The target is glucosyl-3-phosphoglycerate phosphatase from Streptomyces, or possibly one domain of it.

Target sequence: MLVTLVAAARSSAVLDIRFGDDRPLDVAGWQALERAMPVLLPLAAAELRYCSPTPCSRQTGDALGLSPMAQPALRDCDMGRWHGLTLQEVTAREPAAVGTWLADPRSAPHGGEPLLSFVSRVGGWLDTRPIEGDGRVVAVTEPSVIRAAMLYALKAPPQSYWRTEVNPLSVVSLSGRPGRWSLRLG

The site is mostly helical. One stretch runs from L87 to A103, mixing small residues (A96, G99, A103) with larger nonpolar ones (L87, P95, L102). Q159, W162 and R163 form another patch, with I17 and E165 in nearby loops.

The starting design is a 64-residue minibinder: MSFKEIYEELKERLEEAKKNGGDPELIEAVEKIIKFIEENFAHDDHYDFFTKILFEYIDILLKN

Its second and third helices face the site. All structures and binding effects here come from computation, not measurement. Each candidate makes one or more swaps in the reference, the best binder so far, and is compared with it.

The first candidate is K32I, at a helix 2 lysine that only grazes the target's A103. Computed binding goes down. The model finds no reliable pose, so there are no new contacts to explain why.

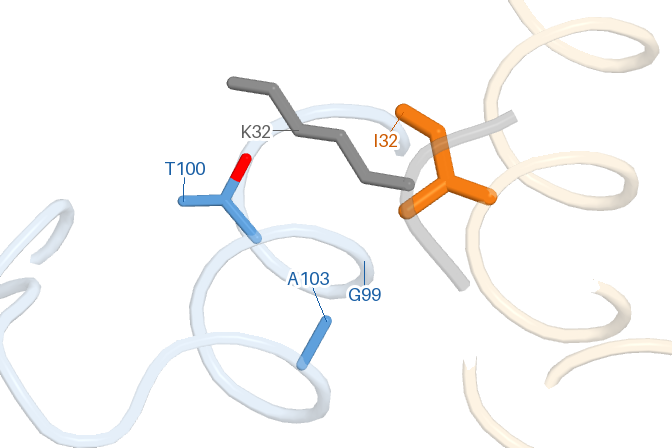
K32I near target G99, T100 and A103, with the old side chain gray, the new one orange and target residues blue. Throughout, dashed lines are the polar contacts of just the one model drawn; some don't hold up in repeat predictions, and the text doesn't count them.

I53P/L54I/I60S changes three positions in helix 3. I53 rests against the target's L87 and L102, I60 meets its T91, and L54 has no steady partner. The trio is expected to reduce affinity, and its placement is uncertain. Proline may disrupt the helix while serine gives up nonpolar surface, but their effects cannot be separated.

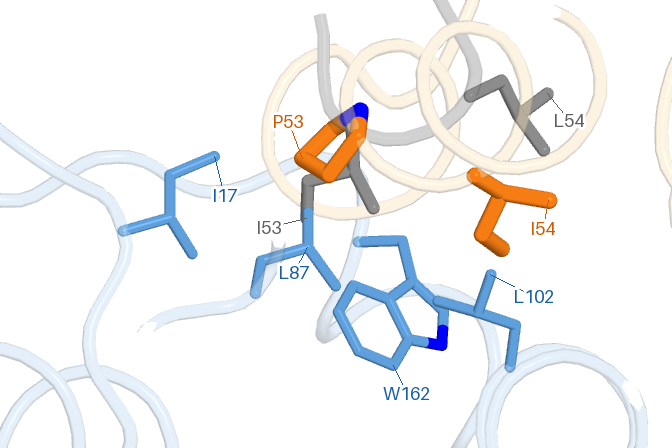
I53P and L54I overlaid on the earlier pose, with target I17, L87, L102 and W162.

In K32E/F49M/N64E, the old residues have little contact: K32 brushes target A103, F49 in helix 3 brushes target W162, and the terminal N64 touches nothing consistently. Computed binding falls, with no dependable pose. Added negative charge or the lost aromatic ring could be responsible.

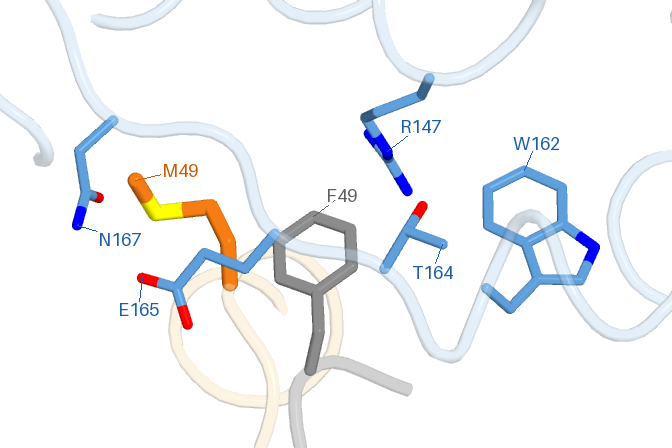
F49M with target W162, E165 and neighbors.

K32R/E56D/Y57P pairs another change at K32 with two in helix 3. E56 lies against the target's L87, while Y57 covers its T91 and P95 and hydrogen-bonds to the P95 backbone. Predicted affinity drops, and the binder cannot be placed with confidence. Proline is a plausible cause, since it removes the tyrosine's ring and hydroxyl and fits poorly within a helix.

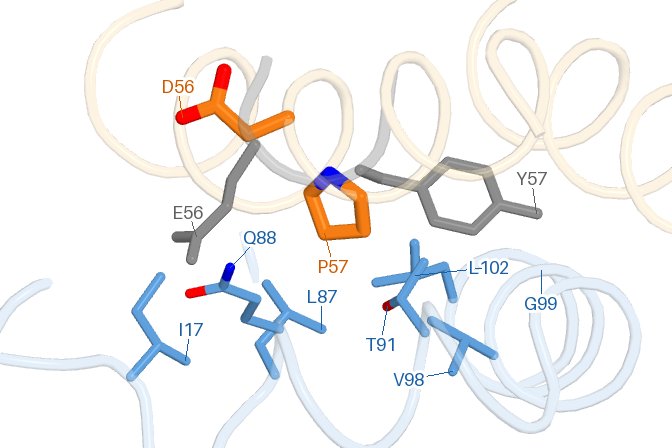
Y57P and E56D overlaid on the earlier pose, with target L87, T91, G99 and neighbors.

F41D replaces a binder loop phenylalanine that leans on the target's R163. The swap is expected to reduce affinity. No trustworthy pose emerges, and so nothing supports a salt bridge to the arginine. The ring may have been useful for packing, either there or within the binder.

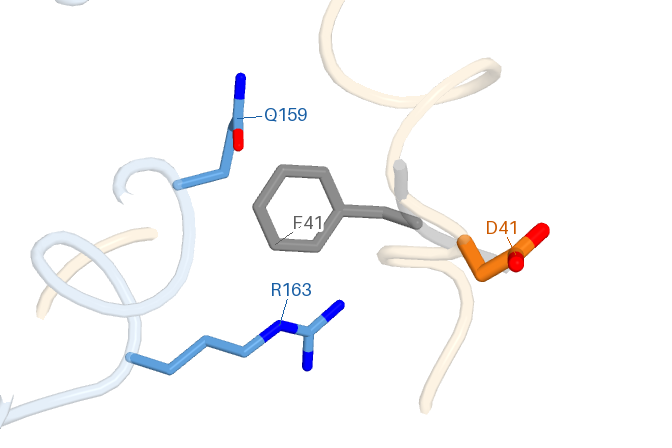
F41D beside target Q159 and R163.

I33K/F41K/I53V alters the binder's contacts with target G99, R163 and the L87/L102 pair, respectively. Computed binding goes down, again without a settled pose. Lysine at 33 would bring a charge into a close nonpolar contact, and lysine at 41 might repel the arginine, though no swap is isolated.

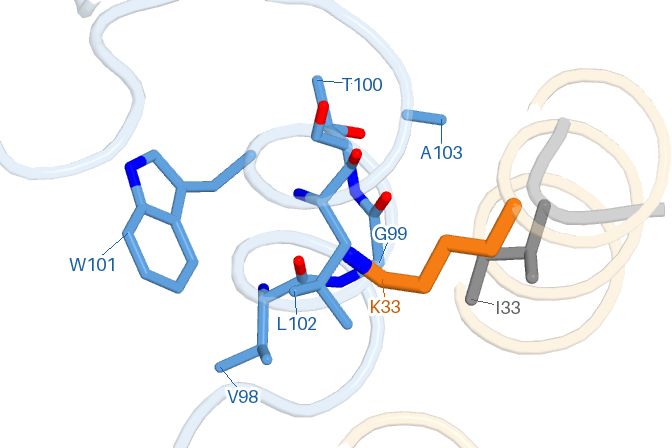
I33K overlaid on the earlier pose, with target V98 through A103.

Next comes E25R/F50H/I53T. E25 in helix 2 skims the target's A96, F50 in helix 3 presses on its W162, and I53 meets its two leucines. This set lowers computed binding and leaves the pose unresolved. Making two hydrophobic contacts more polar is a likely cost.

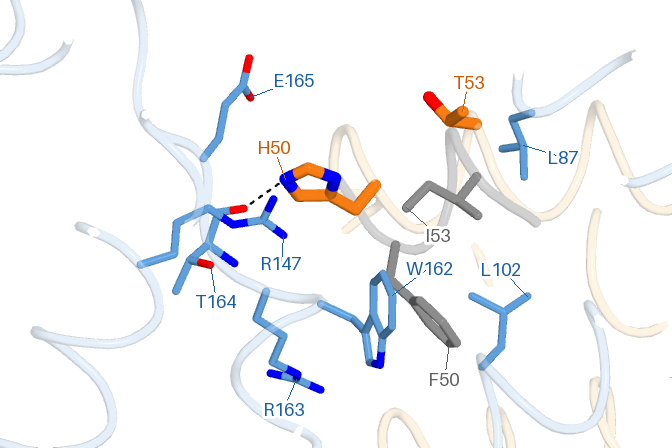
F50H and I53T with target L87, L102, W162 and neighbors.

Y57I changes only the tyrosine that sits on target T91 and P95. It is expected to reduce affinity, and no convincing pose is found. Isoleucine suits a helix better than proline does, so this result suggests that the tyrosine's ring or hydrogen bond matters in itself.

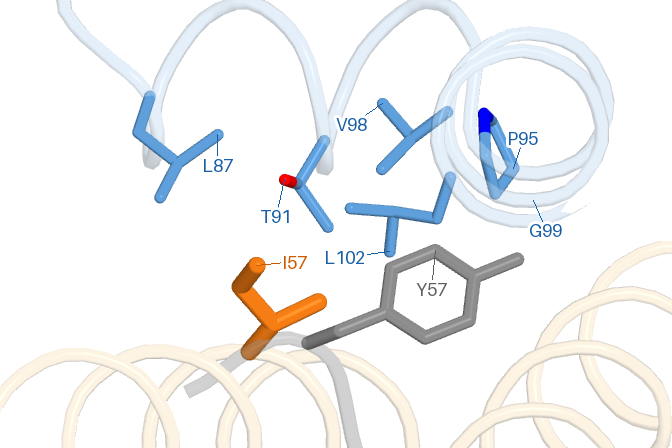
Y57I with target T91, P95, G99 and neighbors.

L26I reshapes a helix 2 side chain that touches the target's P95. Computed binding barely moves. I26 has no steady contact, and the binder's F36 and F41 lose target W162 and R163. Meanwhile, L54 reaches target L102, and Y57 gains target L87 and a hydrogen bond to the A96 backbone. These changes may cancel out, and the starting design remains the reference.

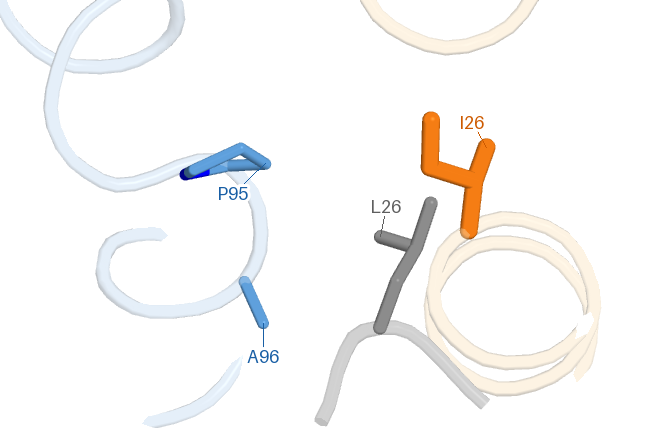
L26I beside target P95 and A96.

K32I/F55E/E56I involves the lysine near target A103, a helix 3 phenylalanine with no steady target contact, and the glutamate on target L87. Computed binding goes up sharply, and this becomes the reference. I32 now lies on the target's G99, I56 spans its L87, Q88 and T91, and E55 stays off the interface. Two charged residues have given way to nonpolar packing, which probably suits these surfaces. K32I alone was unfavorable, so the gain appears to need at least one of the other swaps.

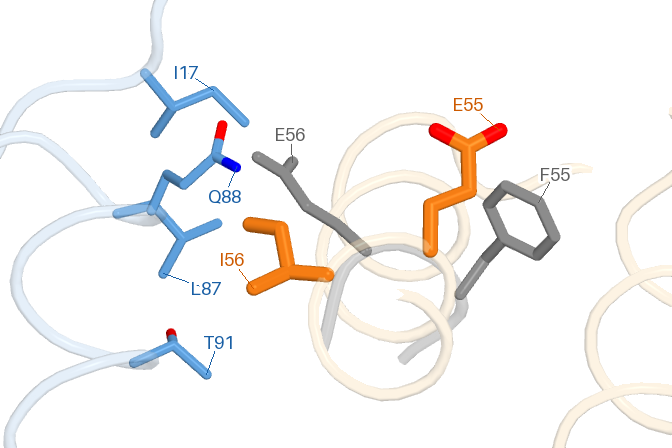
E56I and F55E with target I17, L87, Q88 and T91.

Y47E/F49M/Y57I replaces three aromatics that are well engaged in this reference. The loop residue Y47 hydrogen-bonds to target R163, and F49 nestles among target I17, L87, W101, L102 and W162. Y57 covers target T91 and P95 and hydrogen-bonds to the P95 and G99 backbone. The candidate is expected to reduce affinity greatly. E47 only grazes the target's like-charged E165, M49 keeps just L87, and I57 just T91. Losing those hydrogen bonds along with so much packing likely explains the drop.

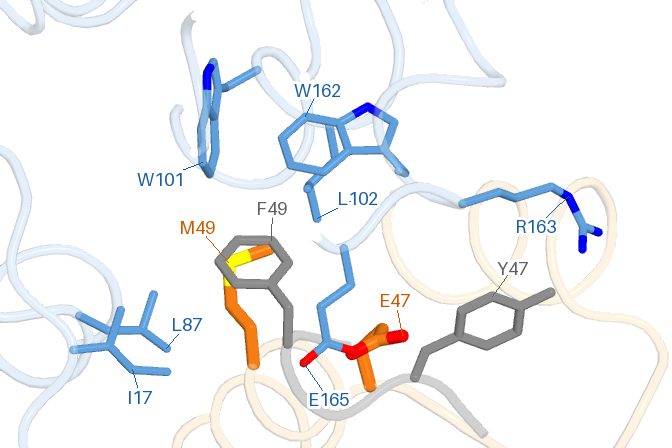
F49M and Y47E with target L102, W162, R163, E165 and neighbors.

A29G removes a helix 2 methyl group that touches the target's P95 and A96. Computed binding rises, and the swap is carried forward. G29 itself makes only light contact, but the binder's E25, E28 and F36 gain packing against target P95, A96 and Q159, respectively. Glycine usually costs helix stability, but here it may let the two helices settle closer.

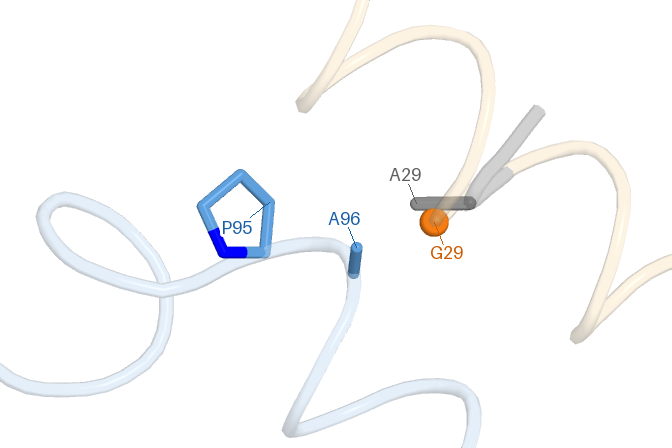
A29G facing target P95 and A96.

A17S sits in the binder's first helix, where the alanine has no steady target contact. Predicted affinity is essentially unchanged. Serine makes no lasting contact either, as fits a position away from the site, and the reference stays.

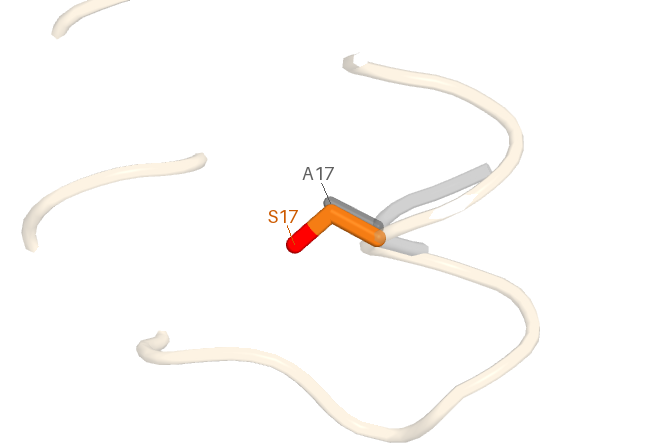
A17S, with no target residue close enough to draw.

L26M/F50H/I53N changes one residue on target P95 and two on target L102, with I53 also reaching target L87. Computed binding goes down steeply, and no credible pose remains. As with F50H/I53T, polar groups facing the target's leucines are the likely problem, although the methionine may contribute.

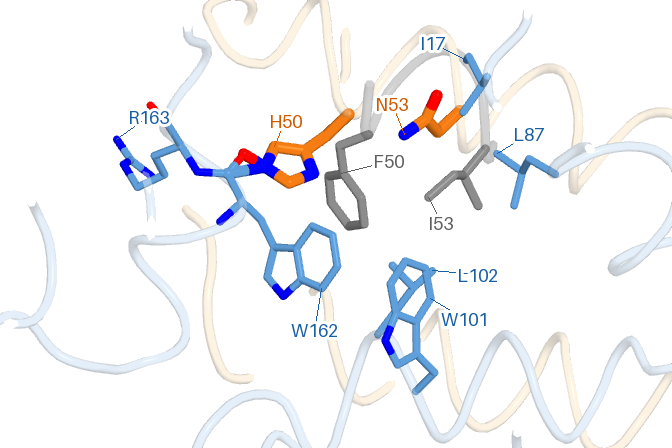
I53N and F50H with target L87, L102, W162 and neighbors.

F36L/I37V/I53V shrinks three nonpolar side chains. F36 in helix 2 touches target A103, Q159 and W162, its neighbor I37 has no steady partner, and I53 spans target L87 and L102. The combination is expected to enhance affinity and becomes the reference. L36 now meets the target's L102 and A103, V53 keeps only L102, and V37 stays out of contact. The binder's F49 and K52 also lose target W101 and I17. A better fit around L102 is possible, but the contacts do not clearly explain the gain or assign it to one swap.

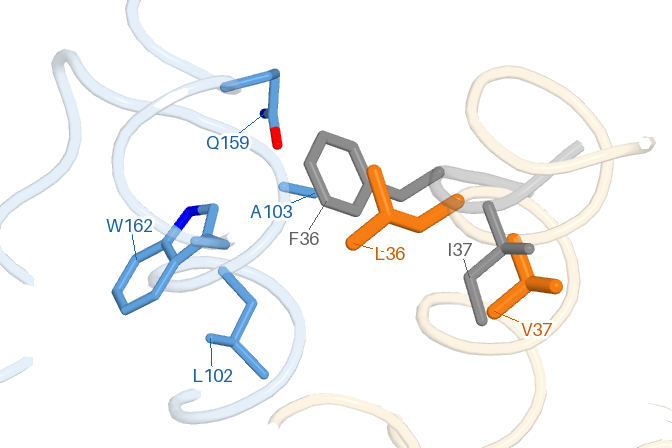
F36L and I37V with target L102, A103, Q159 and W162.

E25D shortens a binder glutamate lying against target P95 and A96. Computed binding holds level, and the swap is not kept. D25 retains P95 and preserves the charge, suggesting that the A96 contact adds little.

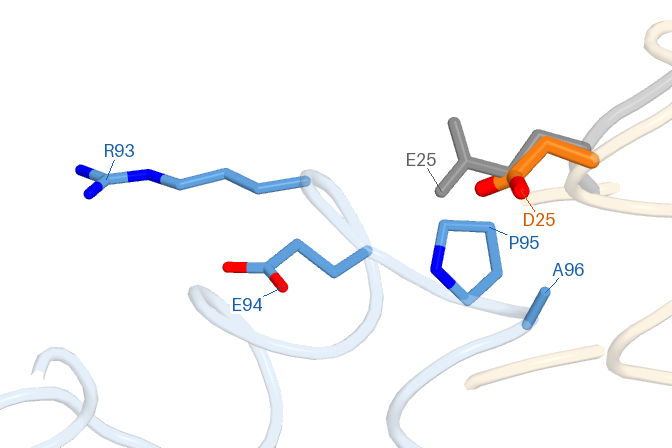
E25D beside target R93, E94, P95 and A96.

F49L changes the ring that sits among the target's I17, L102 and W162. It is expected to reduce affinity, so the phenylalanine stays. L49 reaches only W162, and the binder's I33 loses target G99, although V53 picks up target L87. Leucine, like methionine earlier, seems unable to span this hydrophobic patch as the ring does.

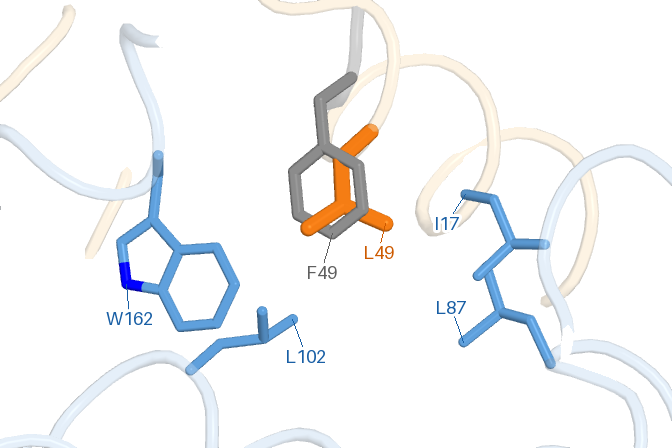
F49L among target I17, L87, L102 and W162.

The best design overall carries A29G/K32I/F36L/I37V/I53V/F55E/E56I. Its modelled interface is confident, and its computed binding is far above that of the start.

Final sequence: MSFKEIYEELKERLEEAKKNGGDPELIEGVEIIIKLVEENFAHDDHYDFFTKVLEIYIDILLKN

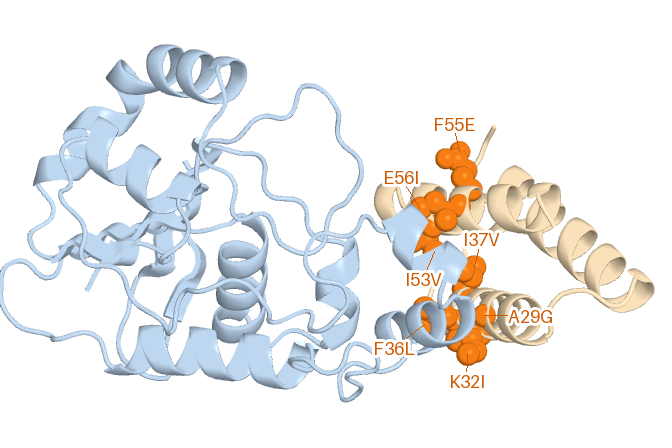
The final complex, with the target pale blue, the binder pale orange and side chains that differ from the start as orange spheres.

For this target, the predictions favor a largely nonpolar face built from two helices. On binder helix 2, they favor glycine at 29 opposite target P95 and A96, and aliphatic side chains at 32, 33 and 36 over target G99, L102 and A103. On helix 3, they favor phenylalanines at 49 and 50 against target W162, a compact hydrophobic residue at 53 on target L102, and isoleucines at 56 and 60 around target T91. Tyrosines supply the hydrogen bonds, from 57 to the target backbone and from 47 to R163.

Single swaps give the clearest support for G29, F49 and Y57, while most other preferences rest on grouped changes. The predictions argue against trading the rings at 49 and 57 for aliphatic side chains and, less directly, against proline in helix 3, charge at 33, and polar residues at 50 and 53.